Engineer: A loop phenylalanine, with a second phenylalanine right beside it, stands out at this site on cellular retinoic acid-binding protein 2 from Mytilus.

The target sequence is: MALDEIKAQICGKWKLDRSENFDDFLKELGLNVVFRKMAESAKPVVEFTIEDNTIKMISKVSFFNQVINIKLDGEYQQSFEGTEMNCNSKWENNKLITEANPIDGKGKTQKFQRERVNDELVQTMWVGDVVCVRTFKPTD

The starting minibinder, 80 residues long, is: NKELVKALKNRDPEVFVAAALVMVGMPLASEKPGVSADNIKQAKKYLSTPKGKRKLDKAVKKFEKGDFDVEEFVKILEEN

A model of the two together, with the target as the first chain:
């Protein structure tokens, strides 16, 4: 069902290829110019796997792994370094969609959409009025 | 950024965690990333290896007397 489709379409390893409006996205989140330049210079690998009905998103650069667990059934919490977020995720029209809302009113609501398009993983991200697209290619 | 250079000179693992968090492009909910104990543990473990120590020494040496160059710092972190 949904997890089988996500496994077939989204799971695997993906290397960042290109970004659109990423600086504006980070600026809207309030990152200073030094951190924004670091983020724009990097080319992370992201891996999606499924364990126990949970979608595990592992983002990797150099020595560092960050794991985010995505659940399709009901609200779940994610702790993003200094901020707790209430998240809801769904699989709809071949898109993995997540809305993340800050729990304590600090920070901004974010939305993420992940879809496989012509063997590329297209990640669309929204914050405020800013739309950012980051496109990944399959990697080993 | 004077704070990042100072942290590099002090060999503070927090600057490497902060850099890594923004480099993975994770959904950030604040103007600067916070640092969890687990992320500090990952950085400390890596920085205690010979490869990690060489990267730290290279970054400190490169930027101790000059302007901070973000693209070069990212290159050092991403080297094999």
């Amino acid at each position: 069902m949904a997890l089988d489709e996500i496994k077939a379409q989204i799971c695997g390893k993906w290397k960042l290829d290109r970004s659109e409006n990423f600086d504006d996205f980070l600026k809207e989140l309030g990152l200073n110019v030094v951190f924004r330049k670091m983020a724009e210079s990097a080319k992370p690998v992201v891996e999606f796997t499924i364990e126990d009905n949970t979608i595990k998103m592992i983002s990797k650069v150099s020595f560092f792994n960050q794991v985010i667990n995505i659940k399709l059934d009901g609200e779940y919490q994610q702790s993003f370094e200094g901020t707790e977020m209430n998240c809801n995720s769904k699989w709809e029209n071949n898109k993995l969609i997540t809305e993340a809302n800050p729990i304590d009113g600090k920070g901004k609501t974010q939305k993420f959409q992940r879809e496989r398009v012509n063997d590329e993983l297209v990640q669309t991200m929204w914050v405020g009025d800013v739309v950012c697209v980051r496109t990944f290619k399959p990697t080993d | 950024n004077k704070e990042l250079v100072k942290a590099l000179k002090n060999r503070d693992p927090e600057v490497f965690v902060a850099a890594a968090l923004v480099m993975v492009g994770m959904p950030l909910a604040s103007e600067k990333p916070g640092v969890s104990a687990d992320n500090i543990k990952q950085a400390k473990k890596y920085l205690s290896t010979p490869k990690g120590k060489r990267k730290l020494d290279k970054a400190v040496k490169k930027f101790e007397k000059g302007d901070f160059d973000v693209e070069e710092f990212v290159k050092i972190l991403e080297e094999n």

How should I read the comparisons?

Analyst: Every structure and outcome is computed, reflecting a model's assessment of the interface rather than a measurement of binding. Each candidate is compared with the parent sequence, meaning the best design up to that point.

Engineer: What does L to F at position 47, in the binder's third helix, do?

Analyst: The modelled interaction gets stronger, and F47 joins the parent sequence. The starting design has no reliable placement on the target, whereas here F47 rests against target F63. An aromatic ring may meet that loop phenylalanine better than leucine does.

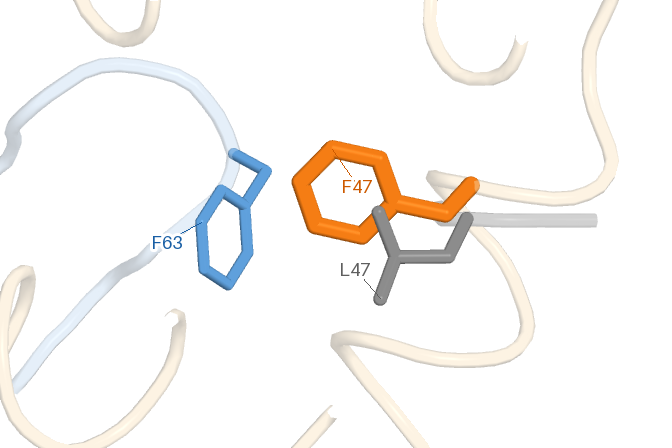
L to F at position 47 beside target F63, with the old side chain in gray, the new one in orange and the target's residues in blue. Dashes in these pictures mark polar contacts in a single prediction; only those that persist from model to model count as bonds in the text.

Engineer: And A to I at position 19, in helix 2?

Analyst: This candidate underperforms in silico, so alanine stays. Both side chains touch target M38, but the neighbors rearrange. Binder M23 moves from target M38 to F63, while binder V24 and A43 lose target F64 and F63, respectively. The added bulk may shift the helix, and new contacts elsewhere apparently do not compensate.

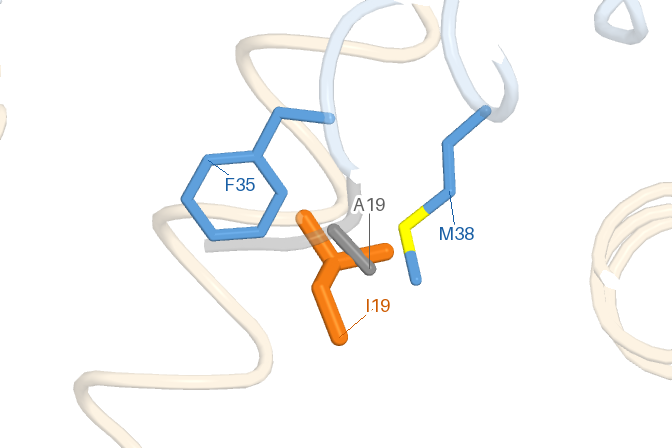
A to I at position 19, with target F35 and M38.

Engineer: What about F to D at position 47, E to K at 71 and L to V at 77?

Analyst: Together they are predicted to diminish binding sharply, and none is kept. In the parent sequence, F47 meets target F63, E71 grazes target S41, and L77 makes a backbone hydrogen bond to target S62. The candidate cannot be placed with confidence. Replacing a ring with a charge beside F63 is a plausible cause, though the mutations are not separated.

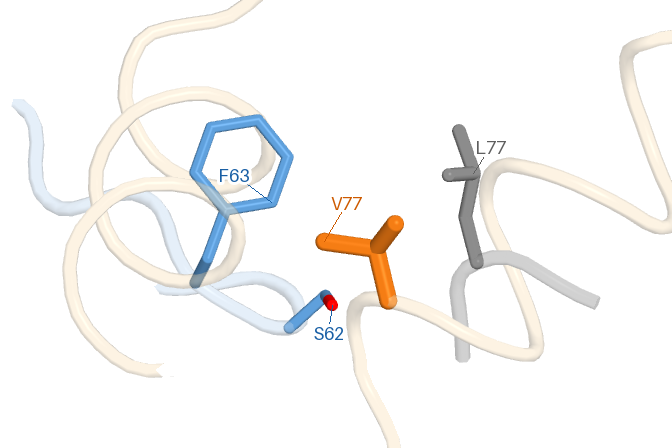
L to V at position 77, overlaid on the parent's pose, with target S62 and F63.

Engineer: Suppose A to I at position 19 comes with E to L at 78.

Analyst: That pair is predicted to bind far more weakly and is dropped. No dependable arrangement of the complex remains. Leucine cannot make the side-chain hydrogen bond that binder E78 offers the backbone of target K43, which may compound the cost of I19 beside target M38.

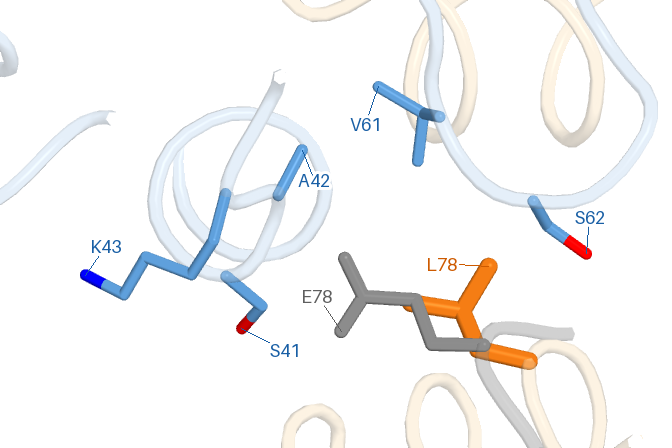
E to L at position 78, with target S41, A42, K43, V61 and S62.

Engineer: How do M to T at position 26, P to A at 27 and N to D at 39 fare?

Analyst: The modelled interaction gets much weaker, so the parent sequence stands. Its loop residue M26 lies against target Q66 and I68, P27 against target F112, and N39, in helix 3, against target F64. With the mutations, the binder's position becomes uncertain. A looser loop or a charge beside F64 could be responsible.

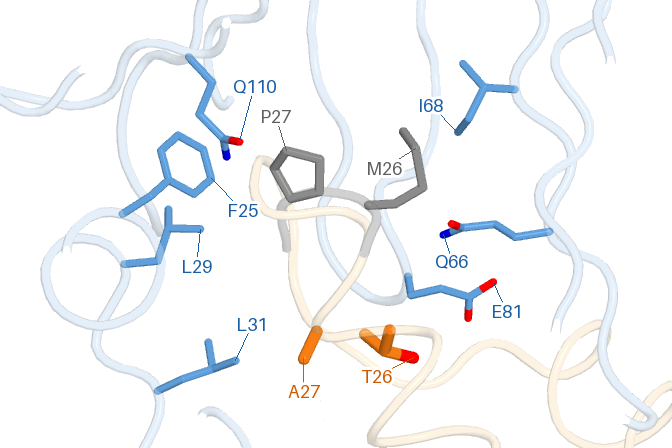
M to T at position 26 and P to A at 27, overlaid on the parent's pose, with target residues including L31, Q66 and I68.

Engineer: What happens with A to R at position 18 plus A to I at 19?

Analyst: This candidate outperforms the parent sequence in silico, and both mutations carry forward. R18 only brushes target F35, which A18 sits against, and I19 keeps target M38. Binder V17 gains target F64, and binder M23 again moves to target F63. Since I19 alone is unfavorable, R18 appears to make the difference in this pairing, but its slight contact does not explain why.

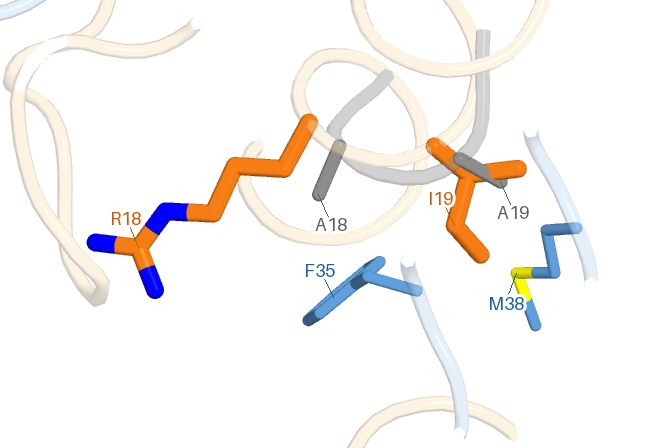
A to R at position 18 and A to I at 19, with target F35 and M38.

Engineer: Consider V to F at position 17, Q to I at 42 and E to L at 71.

Analyst: They underperform badly in silico and are discarded. Binder V17 and Q42 both touch target F64 beforehand, Q42 also hydrogen-bonds to the backbone of target N65, and E71 skims target S41. Afterward, no convincing complex emerges. Isoleucine cannot supply that bond, and phenylalanine may crowd F64, but neither effect is isolated.

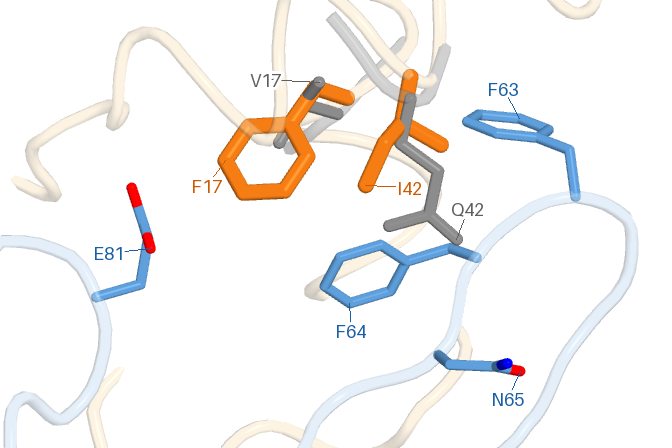
V to F at position 17 and Q to I at 42, with target F63, F64, N65 and E81.

Engineer: And P to Q at position 33?

Analyst: Predicted binding is about the same, so proline stays. This loop residue trades contact with target E81 for neighboring G82, and other binder contacts reshuffle, with P27 moving from target F112 to L26 and L31. Proline's rigidity seems dispensable at position 33.

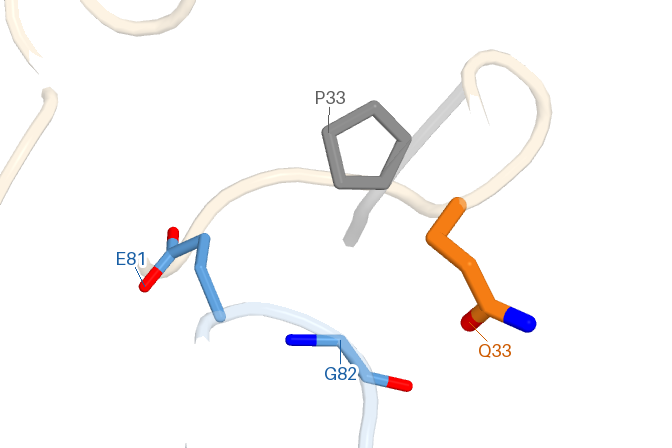
P to Q at position 33, with target E81 and G82.

Engineer: What about S to V at position 36, also in a loop?

Analyst: It is predicted to diminish binding greatly, and serine is retained. S36 makes a backbone hydrogen bond to target E81, while valine holds no lasting contact. Binder V17, M23 and M26 also lose target F64, F63 and Q66, respectively. A branched side chain may distort the loop, which would explain how it disrupts a backbone bond.

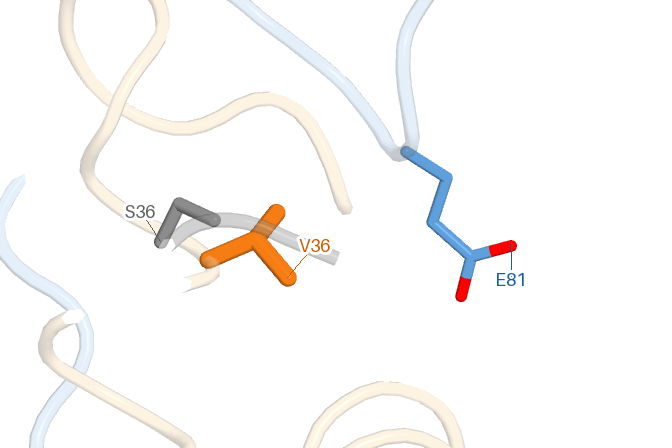
S to V at position 36, with target E81.

Engineer: How does V to P at position 70, in helix 5, compare?

Analyst: The candidate is predicted to bind more tightly and becomes the parent sequence. Proline keeps valine's contacts with target K37 and M38 and adds V34. Binder E78 switches its hydrogen bonding from target K43 to S62, while binder K55 loses its bond to S62. Proline often suits the start of a helix, and here its ring may fit the target's helical surface more closely.

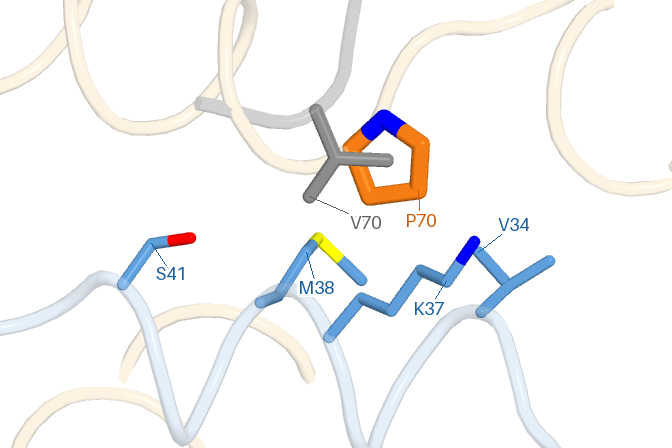
V to P at position 70, with target V34, K37, M38 and S41.

Engineer: Take L to P at position 21, Y to H at 46 and F to W at 68.

Analyst: The modelled interaction gets far weaker, and all are left behind. Binder L21 lies against target F64 and Q66, but P21 merely grazes target E81. H46 still meets target F63, while W68 keeps target V34 and loses M38. Binder A20, M23 and Q42 also lose contacts with the target's phenylalanine pair. Proline could be disrupting helix 2, although the other mutations may contribute.

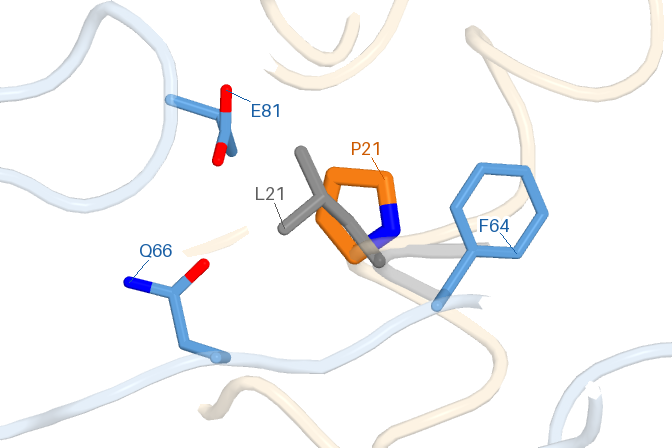
L to P at position 21, with target F64, Q66 and E81.

Engineer: What of E to L at position 31, P to R at 70 and E to Q at 71?

Analyst: This set is predicted to bind much more weakly, leaving the parent sequence unchanged. There, E31 hydrogen-bonds to target N32, P70 fits against target V34, K37 and M38, and E71 makes only glancing contact. The candidate has no trustworthy placement. Arginine near target K37 might be repelled, and leucine cannot reproduce glutamate's polar interaction.

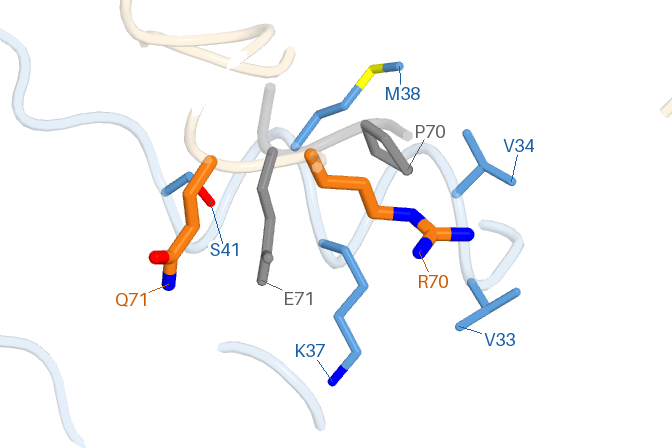
P to R at position 70 and E to Q at 71, with target V33, V34, K37, M38 and S41.

Engineer: And V to A at position 22, A to I at 43 and L to M at 77?

Analyst: The combination is predicted to boost binding, and all three are adopted. Binder A43 has no stable contact, whereas I43 reaches target F63 and F64. M77 preserves leucine's backbone hydrogen bond to target S62 and its contact with F63. A22 only skims target L31, F35 and A39, which valine meets more fully. Better burial of the phenylalanine pair is a reasonable inference, but the credit belongs to the set.

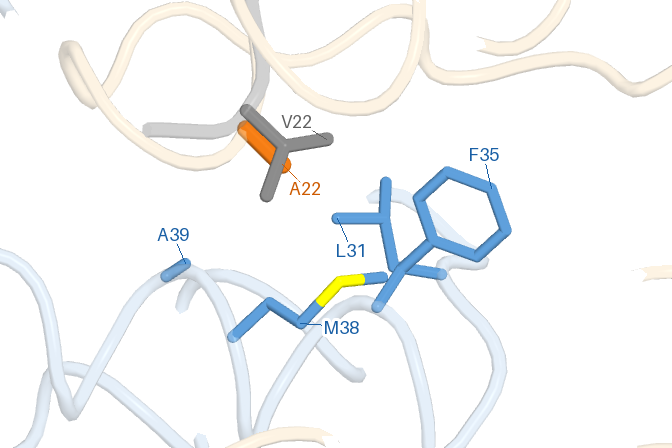
V to A at position 22, with target L31, F35, M38 and A39.

Engineer: What follows from A to V at position 22 with P to Q at 33?

Analyst: The modelled interaction is essentially unchanged, so neither is kept. V22 regains fuller contact with target L31 and F35. Q33 lightly touches target E81, G82 and T83, where proline rests on G82. Position 22 seems to accept either small hydrophobic residue.

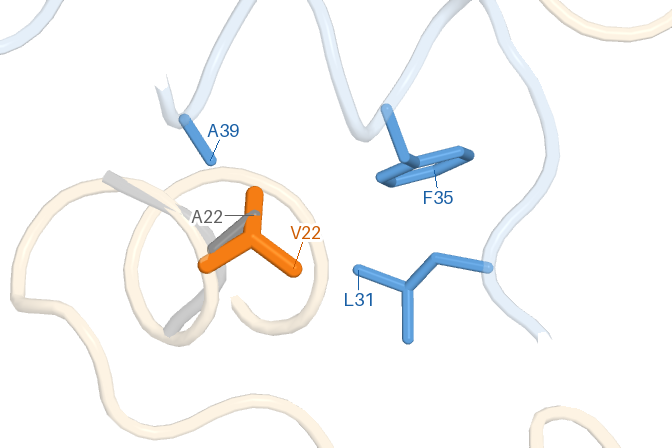
A to V at position 22, with target L31, F35 and A39.

Engineer: How about V to T at position 74, in helix 5?

Analyst: Threonine underperforms in silico, and valine remains. V74 sits against target M38, S41 and A42. T74 gains a hydrogen bond to S41 but loses M38, which binder M23 now touches. Because valine and threonine are similar in shape, this suggests that a nonpolar surface is worth more here than the added bond.

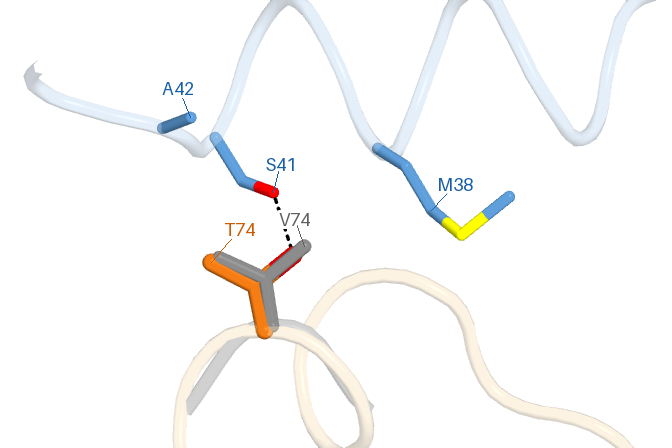
V to T at position 74, with target M38, S41 and A42.

Engineer: And M to T at position 26 by itself?

Analyst: Predicted binding holds roughly level, and methionine stays. T26 keeps the contacts with target Q66 and I68 and adds a hydrogen bond to Q66, while binder A29 gains target F80. That points toward position 27 or 39 for the loss in the earlier candidate containing T26, though the parent sequence differs.

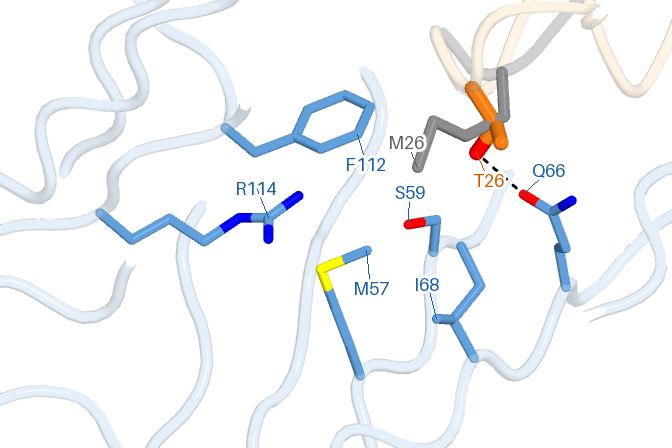
M to T at position 26, with target residues including M57, S59, Q66 and I68.

Engineer: Which design is best overall?

Analyst: It is the one carrying R18, I19, A22, I43, F47, P70 and M77, which is predicted to bind far more tightly than the start, with a confidently modelled interface.

Its sequence is: NKELVKALKNRDPEVFVRIALAMVGMPLASEKPGVSADNIKQIKKYFSTPKGKRKLDKAVKKFEKGDFDPEEFVKIMEEN

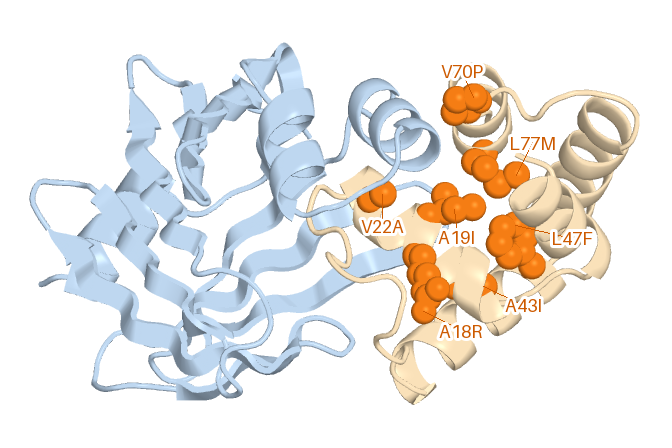
The whole final complex, with the target in pale blue, the binder in pale orange and side chains that differ from the start as orange spheres.

Engineer: So what does this target want from a binder?

Analyst: The predictions favor hydrophobic cover over target F63 and F64, supplied by aromatic F47 and Y46 along with A20, L21, M23, I43 and M77. On the target's helical surface around M38, they favor compact nonpolar side chains, P70 and V74, flanked by binder F68 and F73. Near target F35, I19 is favored with R18 but not alone.

The favored design also keeps hydrogen bonds from binder S36 to target E81, binder Q42 to target N65, and binder E78 to target S62. Binder positions 22, 26 and 33 appear more tolerant. The predictions argue against valine at 36 and threonine at 74. Less certainly, because they come with other mutations, they also disfavor aspartate at 47, proline at 21, arginine at 70, and nonpolar replacements at 42 and 78.